The chemical problem at this site is variety at close quarters. An antibody that settles here meets oily side chains, prolines that offer shape but few polar handles, and positive and negative charges, all within one patch. Oily surface rewards snug, water-excluding contact; charged surface rewards opposite charge and punishes like charge. A good binder must do both, each in the right place.

The target was an N-acetyltransferase from Rheinheimera, and the binder was an antibody Fv made of a heavy chain variable domain (HC) and a light chain variable domain (LC). The structures were predicted, and the binding outcomes were likewise computed from those models; nothing was measured, so whether any of these designs binds is unknown.

Target sequence: MQVQHQIPQCCFIYQAEGAEARLEYRLFQAQGQPAVDLYHTFVPPEFRGQGIAALLTTAALEWARQQHLQIHASCSYVARQLEVSGKN

Starting binder, HC then LC: VH: QVQLQESGPGLVKPSETLSLTCAVSGYSISSGYLWGWIRQPPGKGLEWIGSIYHNGSTAYNPSLKSRVTISVDTSKNQFSLKLSSVTAADTAVYYCAGIYLFIESVLNWGQGTLVTVSS VL: QSVLTQPPSVSAAPGQKVTISCSGSSSNSGGYFVSWYQQLPGTAPKLLIYDNSKRPSGIPDRFSGSKSGTSATLGITGLQTGDEADYYCGTKDRSPGYVFGGGTKLEIK

Predicted complex (target, then binder):
Amino acid sequence: MQVQHQIPQCCFIYQAEGAEARLEYRLFQAQGQPAVDLYHTFVPPEFRGQGIAALLTTAALEWARQQHLQIHASCSYVARQLEVSGKN
Amino acid sequence: QVQLQESGPGLVKPSETLSLTCAVSGYSISSGYLWGWIRQPPGKGLEWIGSIYHNGSTAYNPSLKSRVTISVDTSKNQFSLKLSSVTAADTAVYYCAGIYLFIESVLNWGQGTLVTVSS
Amino acid sequence: QSVLTQPPSVSAAPGQKVTISCSGSSSNSGGYFVSWYQQLPGTAPKLLIYDNSKRPSGIPDRFSGSKSGTSATLGITGLQTGDEADYYCGTKDRSPGYVFGGGTKLEIK
């Protein structure tokens, strides 16, 4: 039901009824500072239209801010969310 | 400076459980690390066994997952490996490892301990 | 046999340079940063390169790294006899975990 952060797997997942949506990230150093690239989001057809991509993105951004990570978004969905919210 | 030290029996009988502990000093186990185990059979390459985050979440090598348990004890600043049902193929040098999350690389290695599986 | 493919050995004379290749797939080196490790005889491995091309403190700039697509390269210039070691590439894999190359033995004549 809830979003799970699988830290060893570098992803956020949502599972229900045998289906899984996920947001994948990779960690790196940008100019000597810890950074995260939110680089892939997948929502299976079973979950489309339920706001699951936004739920995953919100969880990832909240975590990245708590960890003081520089946020990069090579995933088009996450990049769009950051543009709408005015955040980079 | 982070230091990792393996401990445990160097000889294990076939079909029994290999059990190792890694003591972490100079740094908190509740940090930005995954704590892992990597092994190297004599004369062969490196094989990642698994990793644990300090909240208890794990990832395991799919080829070993049915036999592996990695645990963390934050109060002792230690983590451990249990590998069940061992055979001679499990003879290796076992390293404990600190995988720094923010570079996704093994930054810290223990000195390694040879575990021999022999009857 | 290993997920990341490396040549089993390379050799060169002192003062020369070598490159060591590491070939993976979209599930590992194609999507994740590559690291390189040096293992001197009888010792634990040591991190040489992280984030494809960056050196930890204390690693001289004669060690270099790069990645293109799914292939990564370690470069070593000004070879010294103390560089004789096994070299491993490593990266995350989408099938959860970490994977290493099979290792490359560097022999210095």

Residues are numbered sequentially along each chain, not by an antibody scheme. On the target, Ile7, Pro8 and Gln9 were helical. Cys10, Arg22, Glu24, Arg26, Leu27, Phe28, Gln29, Pro34, Ala35 and Tyr39 lay in strands, and Leu69 in a loop. In the starting model, the first two HC loops covered the helical residues, CDR-H3 reached over the oily strand residues around target Leu27, and the LC handled much of the charged and polar surface. In each round, mutations were made to the best design so far, called the reference.

The first round tested HC p.Tyr53Ile, in CDR-H2. The model ranked it lower than the reference, which stayed unchanged. Tyr53 had packed against target Ile7, whereas Ile53 was not placed with confidence. Isoleucine is oily but has no aromatic ring, and the smaller side chain probably covered Ile7 less well.

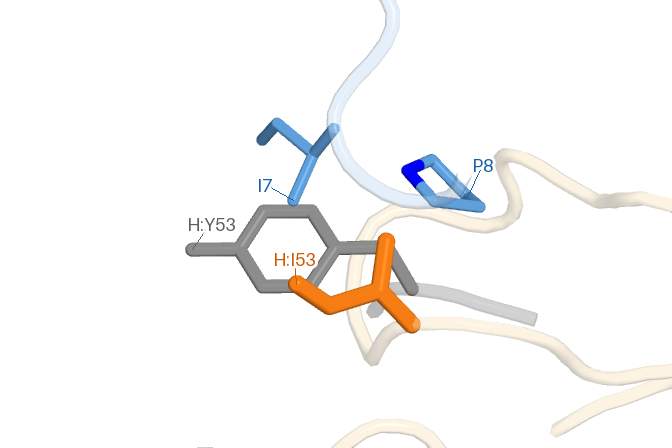
HC p.Tyr53Ile beside target Ile7 and Pro8, with the old side chain in gray, the new one in orange and the target's residues in blue. The close-ups each come from a single predicted structure, whose polar contacts are dashed; the discussion ignores those that don't recur across predictions.

Next came HC p.Leu34Lys, in CDR-H1. The predicted effect was strongly negative, and the reference stood. Leu34 had rested against target Pro8, an oily contact; the model could not settle on a position for Lys34. A likely reason is that lysine brings a positive charge to a spot where the old contact was purely nonpolar.

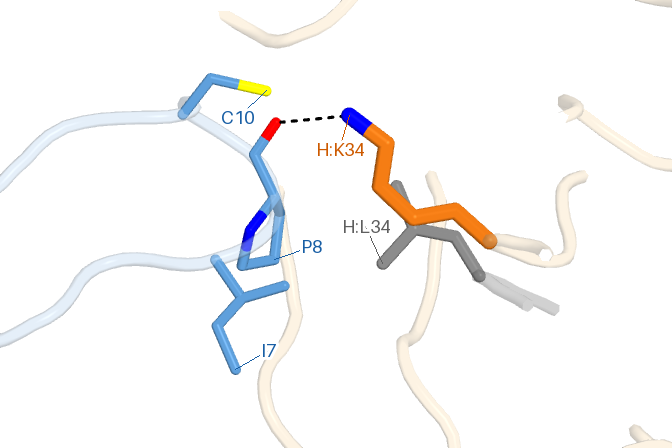
HC p.Leu34Lys near target Ile7, Pro8 and Cys10.

The following round changed HC p.Glu104Pro, in CDR-H3. It ranked level with the reference, which was retained. Glu104 had packed on target Arg26 and Leu27, and its side chain had hydrogen-bonded to the backbone of Leu27. Pro104 only grazed Leu27. Elsewhere, HC Phe102 and LC Gly31 lost backbone hydrogen bonds to target Gln29 and Arg26, and HC Ile103 lost its packing on Gln29, while HC Leu101 gained contact with Leu27. So many losses would suggest a weaker binder, and the contacts do not explain why the prediction held steady.

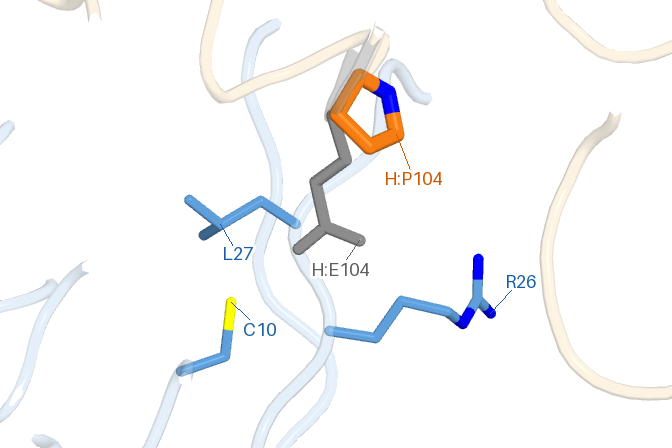
HC p.Glu104Pro with target Cys10, Arg26 and Leu27.

Two mutations were then combined: HC p.Ile103Thr, in CDR-H3, + LC p.Lys54Gly, in CDR-L2. The pair was less likely to bind, by the model, so neither was carried forward. Both original residues had met target Gln29: Ile103 by packing, Lys54 through a side-chain hydrogen bond to its backbone. Neither replacement had a confident position. Glycine has no side chain with which to make the lysine's bond, which may have contributed, but the round cannot divide the blame between the two.

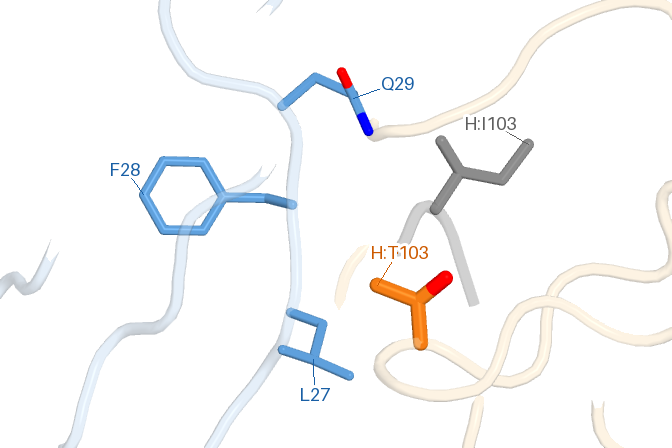
HC p.Ile103Thr, with the variant laid onto the earlier design's pose, near target Leu27, Phe28 and Gln29.

A framework position came next, LC p.Tyr50Asp. The variant fell far below the reference and was set aside. Tyr50 had made only slight contact with target Gln29, and Asp50 could not be placed reliably. Swapping a large aromatic ring for a small negative charge is a drastic change, yet so slight a contact does not account for so large a predicted drop.

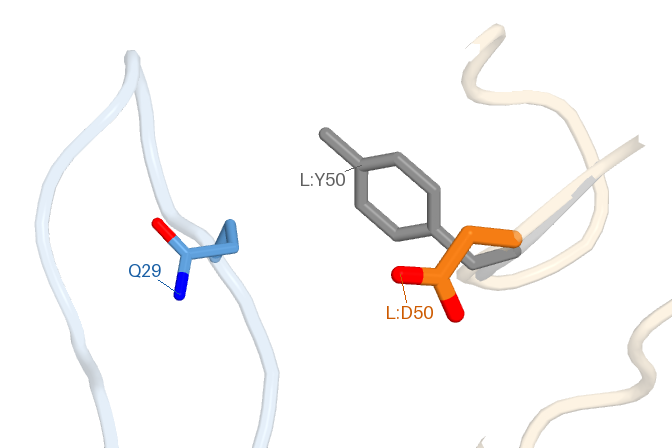
LC p.Tyr50Asp, with the variant laid onto the earlier design's pose, near target Gln29.

The next pair was HC p.Phe102Tyr, in CDR-H3, + LC p.Phe33Ile, in CDR-L1. Together they made no real difference to the predicted ranking, and the reference remained in place. Phe102 had packed on target Leu27, Pro34 and Leu69, with a backbone hydrogen bond to Gln29. Tyr102 held all of these and packed on Gln29 as well, plausibly because it keeps the aromatic ring. Ile33, by contrast, lost the steady contact that Phe33 had made with Arg26 and Phe28. Nearby, HC Leu101 moved its packing from Ile7 to Leu27, while HC Ile103 and Glu104 lost packing on Gln29 and Arg26. Any separate effects of the two mutations remain hidden.

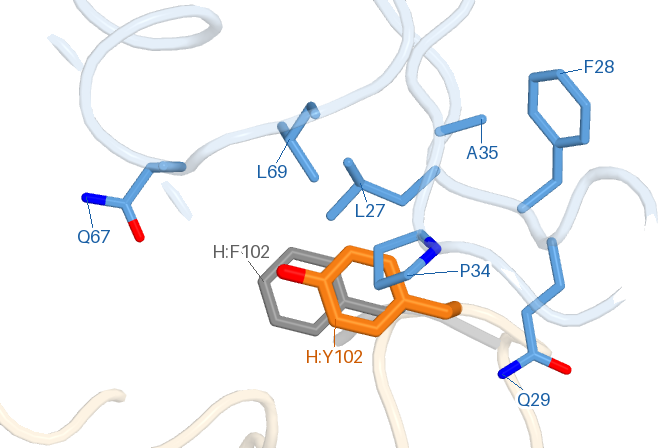
HC p.Phe102Tyr among target Leu27, Phe28, Gln29, Pro34, Ala35, Gln67 and Leu69.

HC p.Asn55Phe, in CDR-H2, was expected to be a weaker binder than the reference, and it was dropped. Asn55 had just brushed target Ile7. A phenylalanine might have been hoped to cover that oily residue, but it had no confident position in the model. Its extra bulk may have been hard to accommodate, though the contacts alone do not settle the matter.

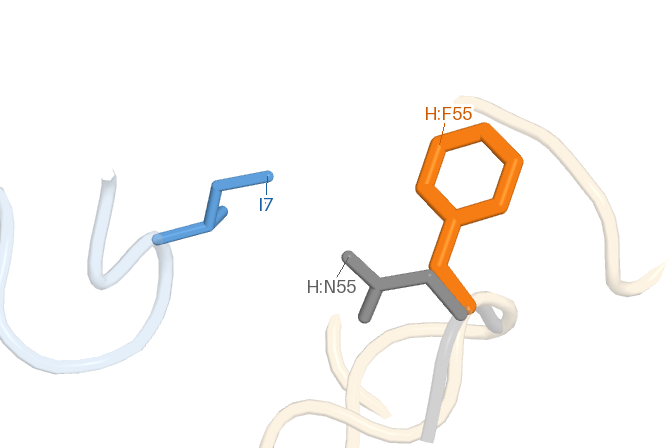
HC p.Asn55Phe beside target Ile7.

The round after that tested HC p.Leu101Met, in CDR-H3. It ranked far higher than the reference and became the new one, so Met101 was present in every later round. Leu101 had packed on target Ile7; Met101 packed on Leu27 instead, and neighboring HC Phe102 gained contact with Phe28. There were costs: Phe102's backbone hydrogen bond to Gln29, Ile103's packing on Gln29 and Glu104's side-chain hydrogen bond to the backbone of Leu27 all disappeared. Methionine is oily, like leucine, but longer and more flexible, which may have suited it to Leu27. This mutation was made alone, so the predicted gain belongs to it.

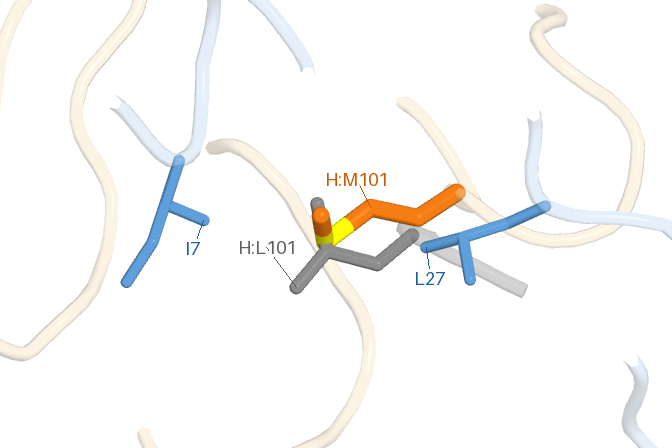
HC p.Leu101Met with target Ile7 and Leu27.

On the new reference, HC p.Ala59Asp, in CDR-H2, was predicted to bind about equally well, and it was not carried forward. Ala59 had lightly touched target Pro8 and Gln9. Asp59 packed on Gln9 and formed a hydrogen bond with it, as a polar side chain can. The additional bond brought no predicted advantage; perhaps its value was offset by the cost of stripping water from a charged group.

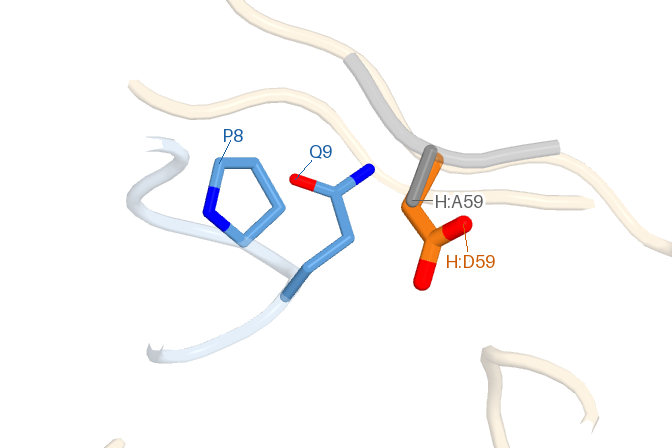
HC p.Ala59Asp near target Pro8 and Gln9.

Then HC p.Leu34Gly, in CDR-H1, + HC p.Glu104Lys, in CDR-H3, were introduced together. The combination was much less likely to bind, by the model, and the reference was kept. Leu34 had packed on target Pro8 and Glu104 on Arg26; neither replacement was confidently placed. Glycine removes the oily side chain, and lysine puts a positive charge where a negative one had faced a positive arginine. Either change could plausibly hurt, and their shares cannot be separated.

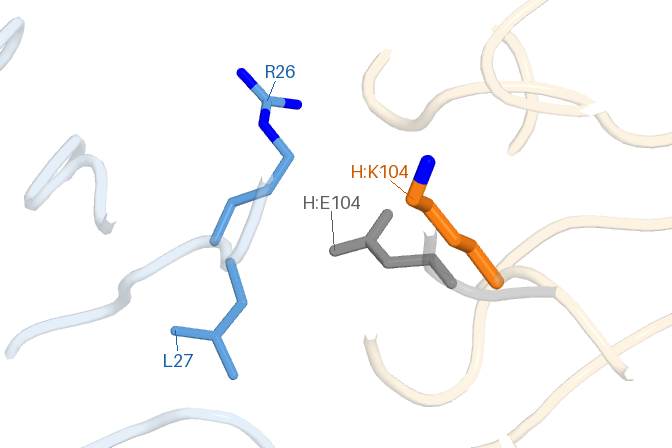
HC p.Glu104Lys, with the variant laid onto the earlier design's pose, near target Arg26 and Leu27.

Attention moved to neighboring positions in CDR-L1 with LC p.Tyr32Arg + LC p.Phe33Tyr. The predicted effect was strongly positive, and both mutations joined Met101 in the reference. Tyr32 had lightly touched target Glu24, Arg26 and Tyr39, while Arg32 touched only Tyr39. At position 33, packing on Arg26 survived, presumably because tyrosine preserves the aromatic ring. Other LC contacts appeared too: Asp51 formed a salt bridge with Arg26, and Lys92 packed on Cys10 while its side chain hydrogen-bonded to the backbone of Pro8. These may have helped, but the round does not show which mutation mattered more.

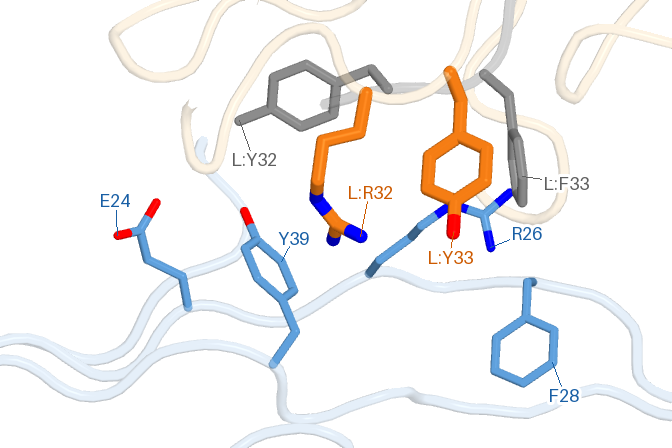
LC p.Tyr32Arg and LC p.Phe33Tyr with target Glu24, Arg26, Phe28 and Tyr39.

LC p.Ser29Tyr, also in CDR-L1, left the predicted ranking essentially where it was, and the reference did not change. Ser29 had only skimmed target Tyr39, whereas Tyr29 packed against it, as a larger aromatic side chain can. More contact did not bring a better prediction, and the model's contacts do not say why.

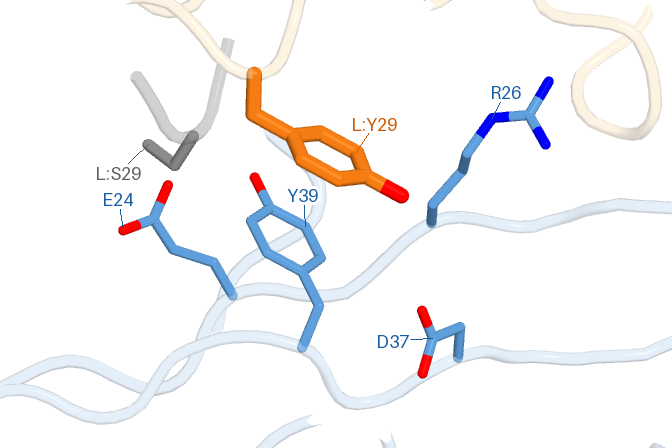
LC p.Ser29Tyr near target Glu24, Arg26, Asp37 and Tyr39.

Another pair followed: HC p.Glu104Arg, in CDR-H3, + LC p.Tyr33His, in CDR-L1. It ranked below the reference, which was retained. In the reference, Glu104 packed on target Arg26 and formed a salt bridge with it. Arg104 instead made a side-chain hydrogen bond to the backbone of Leu27, and His33 kept only a trace of Tyr33's packing on Arg26. LC Asp51 also lost its salt bridge with Arg26, and LC Lys92 its packing on Cys10. Replacing a negative charge with a positive one beside Arg26 is a plausible cause, but the histidine may have contributed.

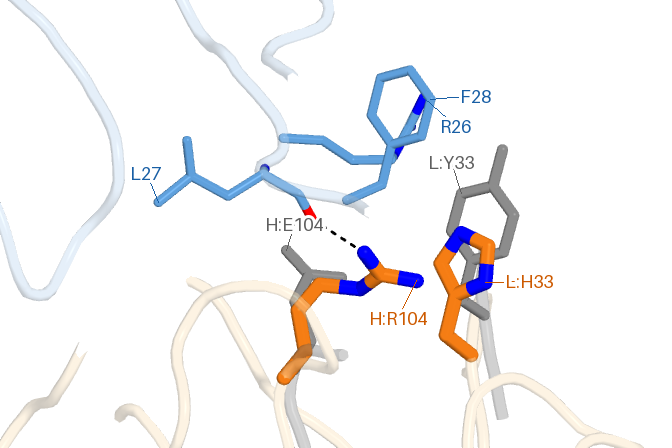
HC p.Glu104Arg and LC p.Tyr33His around target Arg26, Leu27 and Phe28.

The next round joined HC p.Phe102Trp, in CDR-H3, + LC p.Arg32Lys, in CDR-L1. The pair was expected to be a weaker binder, and the reference held. Phe102 had packed on target Leu27, Phe28, Pro34 and Leu69. Trp102 kept three of these but exchanged Phe28 for Gln29, perhaps because its larger ring system fitted differently. Lys32 lost the light touch on Tyr39 that Arg32 had made. The drop cannot be assigned to one mutation.

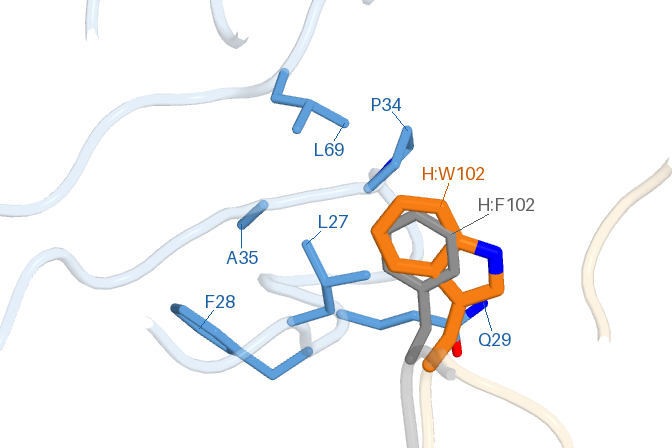
HC p.Phe102Trp among target Leu27, Phe28, Gln29, Pro34, Ala35 and Leu69.

The last round paired HC p.Tyr53Lys, in CDR-H2, + LC p.Tyr33Trp, in CDR-L1. It ranked far lower than the reference, and neither mutation was adopted. Tyr53 had packed on target Ile7, but Lys53 made no lasting contact with the target. Tyr33 had packed on Arg26; Trp33 packed on Arg65 and hydrogen-bonded to its backbone. The whole binder was posed differently, so these contacts cannot be compared one for one. Replacing an aromatic ring with a charged chain beside Ile7 may have been unfavorable, but the pair leaves that uncertain.

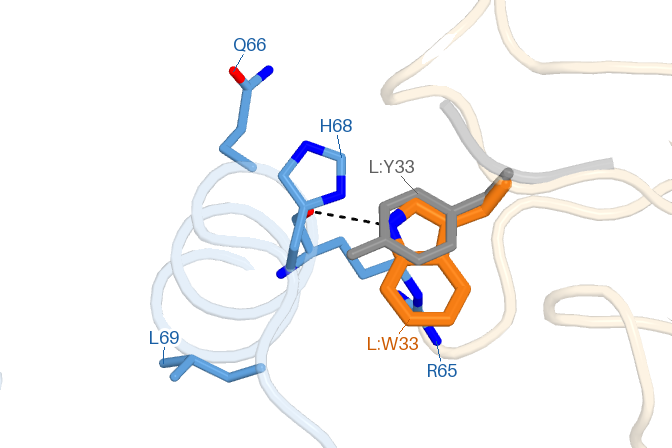
LC p.Tyr33Trp near target Arg65, Gln66, His68 and Leu69, with the old binder laid onto the new pose.

The overall best was therefore the starting binder with HC p.Leu101Met + LC p.Tyr32Arg + LC p.Phe33Tyr, and it ranked far above the start in the predictions.

Final binder, HC then LC: VH: QVQLQESGPGLVKPSETLSLTCAVSGYSISSGYLWGWIRQPPGKGLEWIGSIYHNGSTAYNPSLKSRVTISVDTSKNQFSLKLSSVTAADTAVYYCAGIYMFIESVLNWGQGTLVTVSS VL: QSVLTQPPSVSAAPGQKVTISCSGSSSNSGGRYVSWYQQLPGTAPKLLIYDNSKRPSGIPDRFSGSKSGTSATLGITGLQTGDEADYYCGTKDRSPGYVFGGGTKLEIK

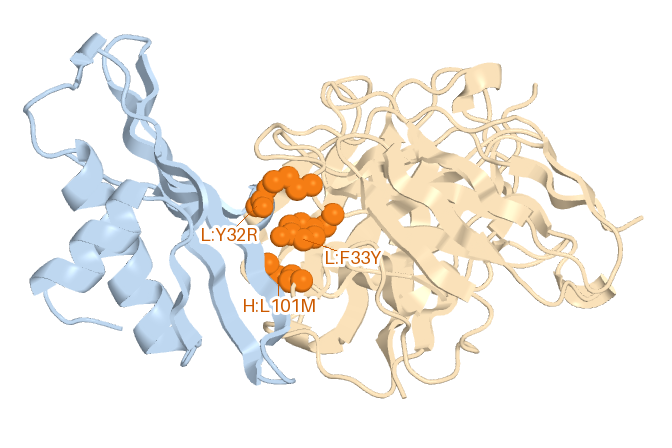
The whole final complex, with the target in pale blue, the binder in pale orange and the side chains that differ from the start as orange spheres.

What this target wants, as far as the predictions favor anything, is oily contact at one end and well-placed charge at the other. Over target Ile7 and Pro8, they favor keeping HC Tyr53 and Leu34: isoleucine at 53 and lysine at 34 each ranked lower when tested alone. Over Leu27, they favor methionine at HC 101, the clearest single gain. HC Phe102 spans Leu27, Phe28, Pro34 and Leu69 and is best left aromatic; tyrosine appeared tolerable and tryptophan less promising, though both were tested with partners.

Around Arg26, the final model placed negative charge from HC Glu104 and LC Asp51, with LC Tyr33 packed alongside. Positive replacements at HC 104 ranked lower, always in company, so avoiding them is sensible but not proven; proline there was neutral in the starting design. Tyrosine at LC 33 belonged to a successful pair, while histidine and tryptophan belonged to poorer ones. LC Arg94 formed a salt bridge with Glu24, despite lying close to the like-charged Arg22, and LC Lys92 reached the backbone of Pro8; neither was mutated. LC Tyr50 is also best left alone, although its contacts do not show why. Finally, added contacts are no guarantee: new ones to Gln9 and Tyr39 brought no predicted gain.